# Recognition of a HigA antidote protein by a nanobody

A surface that mixes hydrocarbon with charge sets a binder two tasks: it must cover the apolar groups closely while leaving the charged ones with polar partners or access to water. The site studied here, on a HigA family addiction module antidote protein from Betaproteobacteria, was of this kind. No structure or outcome was measured, and the effect of each change was inferred from computed models.

Target sequence: MGRGVSAAVPVRARAAGPGRPRARREPVHPGYFLDSRYLKPLKLTQLALAEELGISRRRVNELIRGKRGVSPDTAVRLAAYFRTEPEFWMQLQMAWDVHQAMKALK

Starting nanobody: QVQLAESGGGLVQPGGSLRLSCSASGGTYRIIVMGWYRQAPGKQRELVASIAMRTGKSTNYADSVKGRFTISRDNVEKRVYLEMNNLKPEDTAVYYCNALTPSGEYWGQGTQVTVSS

Predicted starting complex, target first:
Amino acid sequence: MGRGVSAAVPVRARAAGPGRPRARREPVHPGYFLDSRYLKPLKLTQLALAEELGISRRRVNELIRGKRGVSPDTAVRLAAYFRTEPEFWMQLQMAWDVHQAMKALK
Amino acid sequence: QVQLAESGGGLVQPGGSLRLSCSASGGTYRIIVMGWYRQAPGKQRELVASIAMRTGKSTNYADSVKGRFTISRDNVEKRVYLEMNNLKPEDTAVYYCNALTPSGEYWGQGTQVTVSS
């Protein structure tokens, strides 16, 4: 019993890109990623990150707690500080936002 | 690879002072945090002090050294210092410089500090 639009074009099988993508069961909030992959290994407090980035402690705290998303301004600051691409942080935010929207439809 | 070189250790009497220095060289990545750890015979290595290198404004100290030790970095961001005042026999240990980057953690060879009458 099909539920899709009857004229839908089949999705091509995903071609293998350079490198091997890591499987993830669901996206995590960018703040959780920042805390677990950067702050904890670097032994950097939220206050320290706020001072290093030049933003308020509250802004960092809300990001880490998942109450605030990564804005383009925050993404650029994180990228400059950690020497990542700014788009990396925006892609994490996009993945989270899409996931939340998909959950709301269920 | 980041290479860390410590200096400034030695023998000092109780109540005395020493200033440790650590220079970082090599590598092309940004050092985010530098600090000092110490290890006395038979004990675990413990944090003494750390500093976030970009601004130098965020510091962290072990409770046992607060008010006696001061961590700082120079304007070039490649050097960190530990000013140790009012030294006590329990401060006797090998002191290690530590650097944290997004890609790894690095250690110096250590410098001996001995506080004895």
């Amino acid at each position: 019993m099909g539920r899709g639009v009857s004229a839908a074009v089949p999705v091509r099988a995903r071609a293998a890109g350079p490198g091997r993508p890591r499987a993830r069961r669901e996206p995590v909030h960018p703040g959780y990623f920042l805390d677990s992959r950067y702050l904890k290994p670097l032994k950097l407090t939220q206050l320290a990150l706020a001072e290093e980035l030049g933003i308020s402690r509250r802004r960092v705290n809300e990001l880490i707690r998942g109450k605030r998303g990564v804005s383009p301004d925050t993404a650029v600051r994180l990228a400059a500080y950690f020497r990542t691409e700014p788009e990396f942080w925006m892609q994490l935010q996009m993945a989270w936002d899409v996931h939340q929207a998909m959950k709301a439809l269920k | 690879q980041v290479q860390l070189a410590e200096s400034g250790g030695g023998l000092v009497q109780p109540g005395g002072s020493l200033r440790l220095s650590c220079s970082a060289s090599g590598g092309t990545y940004r050092i985010i945090v530098m600090g000092w750890y110490r290890q006395a015979p038979g004990k675990q290595r413990e944090l003494v002090a750390s500093i976030a290198m970009r601004t130098g404004k965020s510091t962290n100290y072990a409770d046992s050294v607060k008010g006696r030790f001061t961590i700082s970095r120079d304007n070039v961001e490649k050097r960190v210092y530990l000013e140790m005042n009012n030294l006590k026999p329990e401060d006797t240990a090998v002191y290690y410089c530590n650097a944290l980057t997004p890609s790894g953690e690095y250690w110096g060879q250590g410098t001996q500090v001995t506080v004895s009458s």

Numbering runs sequentially along each chain and follows no antibody convention. The target's Y38, L42, L44, Y81 and F82 formed an apolar patch, accompanied by acidic E51 and E52 and basic K43 and R83. Each trial changed one binder residue in the reference, the best design up to that point, which was initially the starting nanobody.

Trial 1. The variant with A to I at position 52, in CDR2, was predicted to be a much weaker binder. Alanine had rested against the target's helical E52, and with isoleucine the complex could not be modelled reliably. Three additional carbons may have been awkward to accommodate beside a carboxylate.

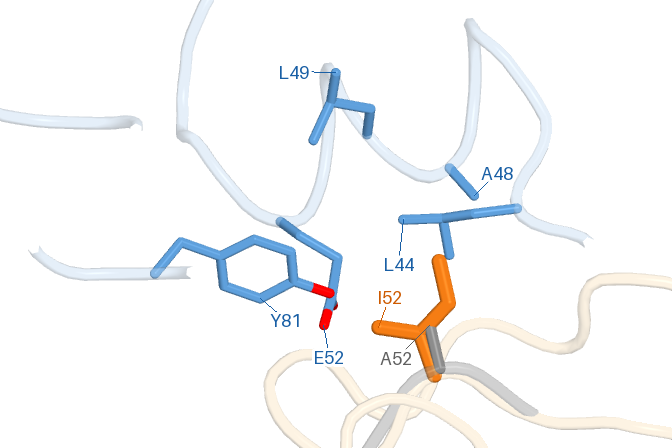
The change A to I at position 52 near target L44, A48 and E52, with the old side chain gray, the new one orange and target residues blue. Here and below, any dashes link polar atoms that lie close in one sampled model; the text counts only contacts that most of the models share.

Trial 2. Given A to G at position 52, predicted binding dropped sharply. No dependable binding arrangement emerged. Glycine removed the methyl group that had touched target E52, and it may also have loosened the loop.

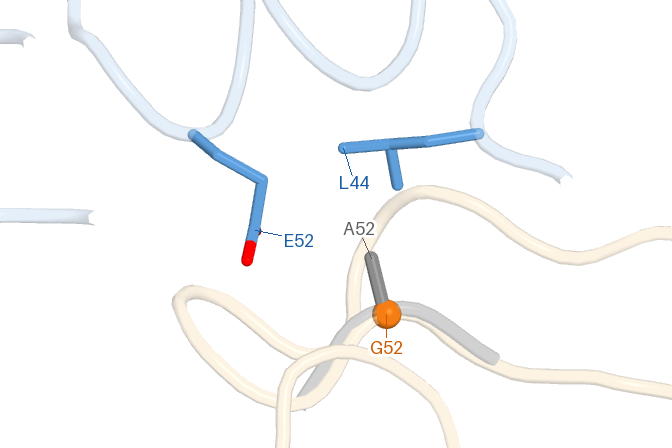
The change A to G at position 52, with target L44 and E52.

Trial 3. R to F at position 54, also in CDR2, probably made a far worse binder, judging by the prediction. Arginine had lain against target Y81 and hydrogen-bonded to the backbone of target E52, while its own backbone also bonded to that residue. The variant's placement was uncertain. Phenylalanine could offer neither a side-chain hydrogen bond nor a positive charge near the glutamate.

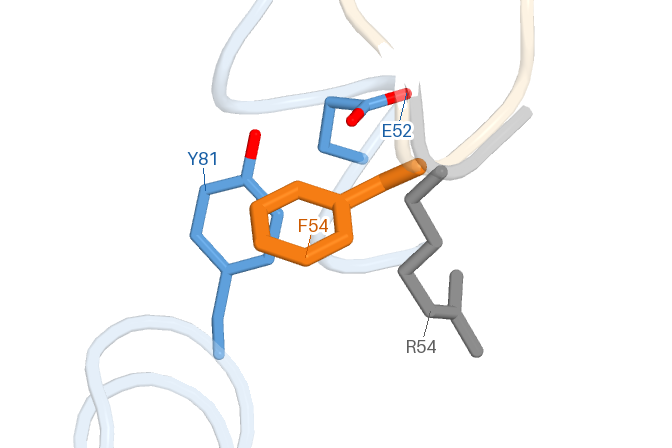
The change R to F at position 54, with target E52 and Y81.

Trial 4. For P to E at position 102, in CDR3, the computed outcome was strongly negative for binding. Proline had leaned on target Y38, and the glutamate variant found no convincing fit. A carboxylate is costly to strip of water and probably suited this apolar neighbourhood poorly.

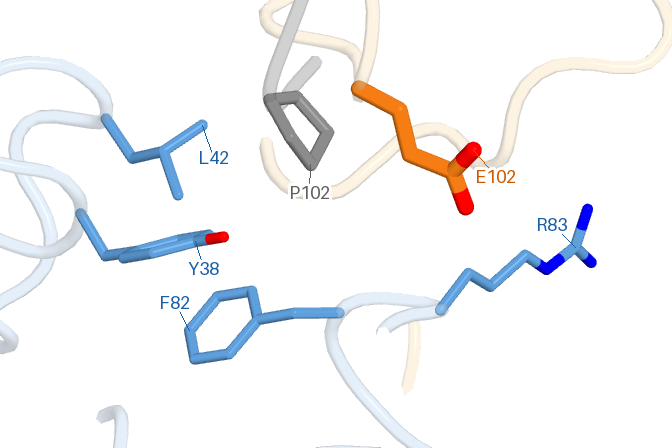
The change P to E at position 102, with target Y38, L42 and F82.

Trial 5. When V to T at position 33 was evaluated, the result was a much looser predicted binder. This CDR1 valine had touched target L44, and without it the complex was poorly defined. Threonine has nearly the same shape but trades a methyl for a hydroxyl, which suggested that the contact needed to be apolar.

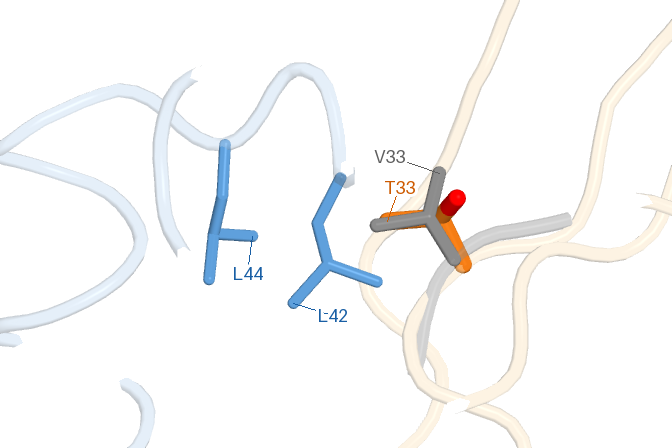
The change V to T at position 33, with target L42 and L44.

Trial 6. The binder was modified by R to Y at position 54, and its predicted affinity fell steeply. As with phenylalanine, no trustworthy model resulted. A ring, even one carrying a hydroxyl, apparently could not replace a flexible cation that reached both target E52 and Y81.

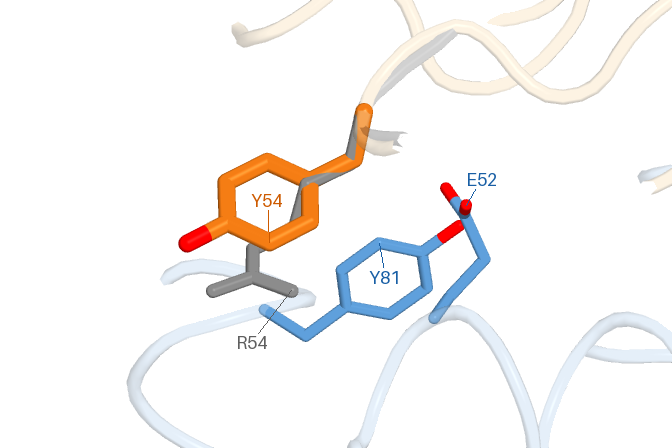
The change R to Y at position 54, with target E52 and Y81.

Trial 7. Built with S to I at position 58, in CDR2, the next variant was expected to bind far more weakly. Serine had sat against target A48 and hydrogen-bonded to target E51. The variant could not be placed securely, perhaps because a larger, apolar side chain prevented close approach to that helix.

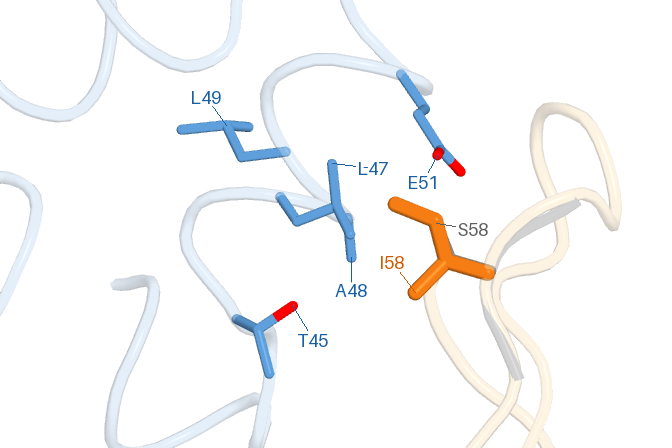
The change S to I at position 58, with target A48 and E51.

Trial 8. With R to I at position 30, in CDR1, predicted binding declined greatly. Arginine had lain along target Y81 and R83, despite sharing the latter's charge. Removing that apparent repulsion left no reliable complex, so the arginine's reach and polar tip may have been worth more than its charge cost.

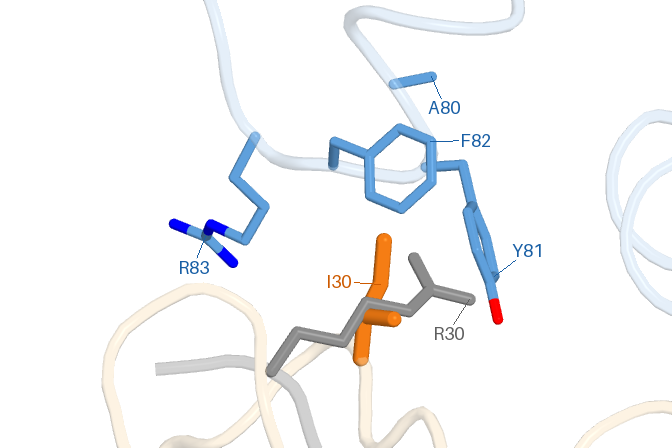
The change R to I at position 30, with target Y81 and R83.

Trial 9. L to V at position 100, in CDR3, was assessed as a probable large loss of predicted binding. Leucine had covered target L42 and K43, whereas the variant's orientation remained unresolved. Valine is also apolar, but it is shorter and branches nearer the backbone, so it may have failed to span the gap.

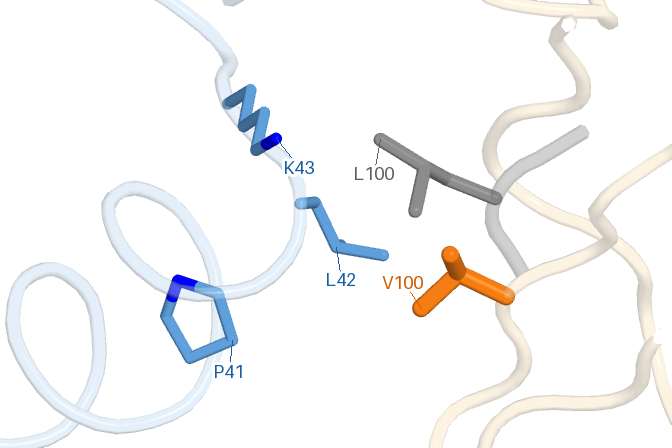
The change L to V at position 100, with target L42 and K43.

Trial 10. Computing A to Y at position 52 gave a heavily unfavorable outcome. Alanine's compact contact with target E52 gave way to an indeterminate complex. The ring was probably too large for the space, whatever its hydroxyl might have offered.

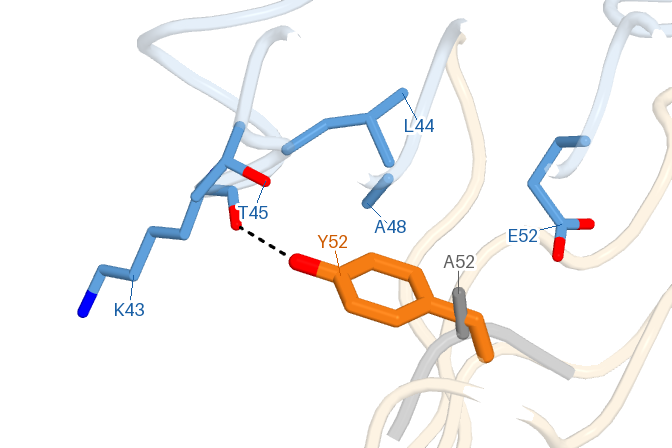
The change A to Y at position 52, with target L44, A48 and E52.

Trial 11. Evaluation of P to V at position 102 yielded a tighter predicted binder. Valine kept proline's contact with target Y38 and added one with target F82. Its branched hydrocarbon plausibly covered more of the aromatic patch without bringing in a charge, as glutamate had. This variant became the reference.

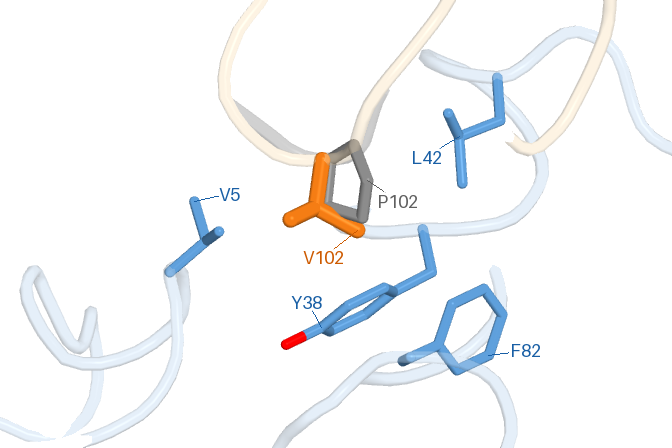
The change P to V at position 102, with target Y38, L42 and F82.

Trial 12. Through S to L at position 58, with V102 now in place, predicted affinity fell markedly. Serine had touched target A48 and bonded to target E51 through both backbone and side chain. Leucine left the docking in doubt, again suggesting little tolerance for apolar bulk here.

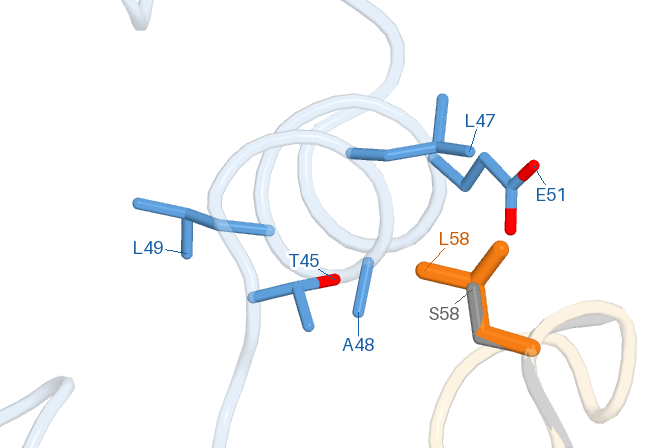
The change S to L at position 58, with target A48 and E51.

Trial 13. The variant carrying A to R at position 52 was modelled as a far weaker binder. Although alanine's neighbour, target E52, offered an opposite charge, no credible complex formed. Arginine was probably too long to exploit a partner so close.

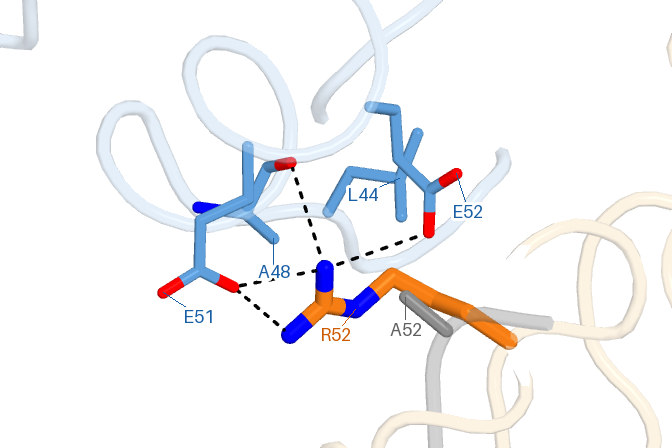
The change A to R at position 52, with target E51 and E52.

Trial 14. Given S to I at position 58, this time alongside V102, predicted binding dropped a long way. Serine's fit against target A48 and E51 was again replaced by an uncertain arrangement. The gain in CDR3 evidently did not make this substitution tolerable.

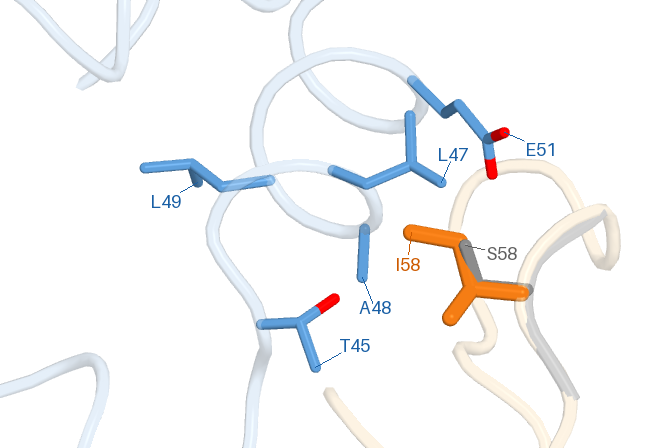
The change S to I at position 58, shown with target A48 and E51.

Trial 15. A to T at position 52 probably made a better binder, according to the prediction. Where alanine had merely touched target E52, threonine hydrogen-bonded to it. The binder's R54 also gained a salt bridge to that glutamate, while losing the hydrogen bond from its own backbone. A compact hydroxyl-bearing residue seemed to suit both the limited room and the carboxylate. This design, with T52 and V102, became the reference.

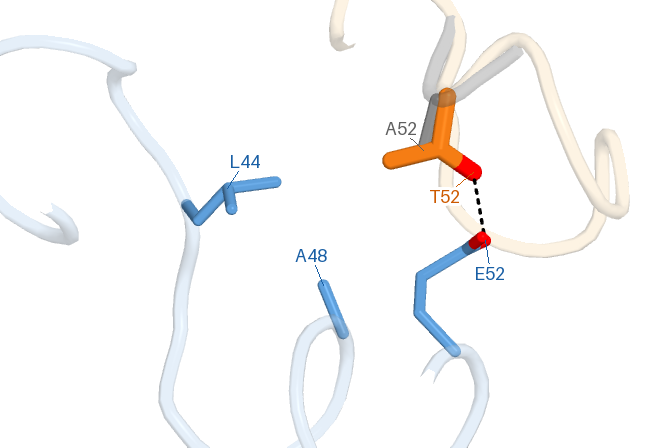
The change A to T at position 52, with target L44, A48 and E52.

Trial 16. The computed outcome of T to G at position 52 was decidedly negative. Glycine could not make threonine's side-chain hydrogen bond to target E52, and the complex lost definition. As in trial 2, the position appeared to need a side chain.

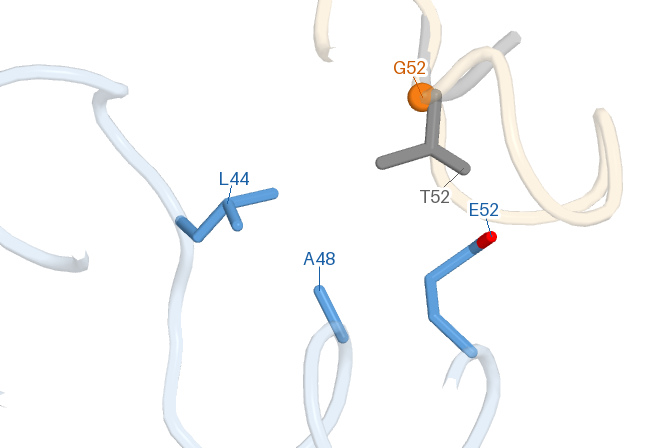
The change T to G at position 52, with target L44 and E52.

Trial 17. When T to I at position 52 was evaluated, the binder was predicted to be looser than the reference. Unlike in trial 1, which lacked V102, a complex could be modelled. Isoleucine touched target L44 and E52 but gave up the hydrogen bond. The binder's S58 bonded to target E51 but left A48, and its V33 lost touch with target L44. The added bulk seemed to win contacts at its neighbours' expense.

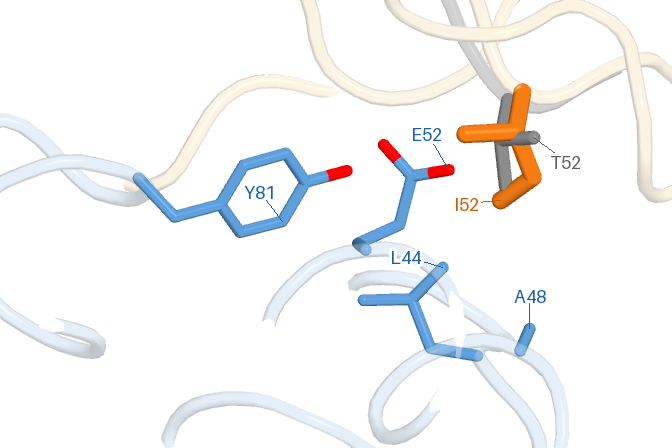
The change T to I at position 52, with target L44, A48 and E52.

Trial 18. With the binder modified by T to L at position 52, predicted affinity fell far. Leucine likewise exchanged the hydrogen bond for contact with target L44 and E52, and the binder's V33 and S58 parted from target L44 and A48, respectively. Here the whole binder also shifted, suggesting that leucine's shape was harder still to accommodate.

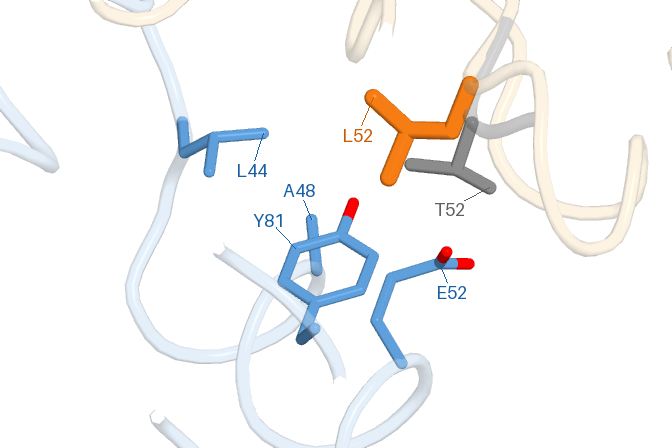
The change T to L at position 52, with target L44, A48 and E52.

The best design was that of trial 15, which combined P to V at position 102 with A to T at position 52. It was predicted to bind far better than the starting nanobody, and its interface was modelled with confidence.

Final nanobody: QVQLAESGGGLVQPGGSLRLSCSASGGTYRIIVMGWYRQAPGKQRELVASITMRTGKSTNYADSVKGRFTISRDNVEKRVYLEMNNLKPEDTAVYYCNALTVSGEYWGQGTQVTVSS

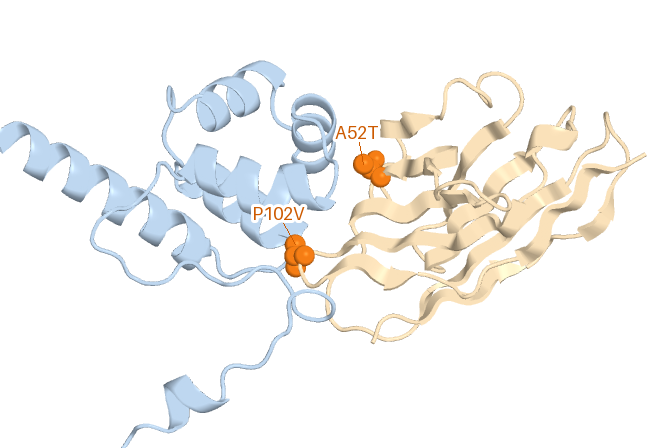
The whole final complex, with the target pale blue, the binder pale orange and the changed side chains at positions 52 and 102 as orange spheres.

The predictions favored close apolar cover of the target's hydrophobic patch: binder V33 on L44, L100 on L42 and K43, and V102 on Y38 and F82. Binder I32 lay across L42, L44, Y81 and F82, and framework Y37 hydrogen-bonded to K43, though neither was varied. Around target E52, the models favored polar partners in the binder's T52, R54 and the untested T55. They also favored a small serine at position 58 against target A48, and arginine at position 30, which in the final model hydrogen-bonded to the backbone of target A80 and Y81. They argued against glycine or large residues at 52, aromatic rings at 54, bulky hydrocarbon at 58, isoleucine at 30, a shorter side chain at 100, and a hydroxyl at 33 or a carboxylate at 102.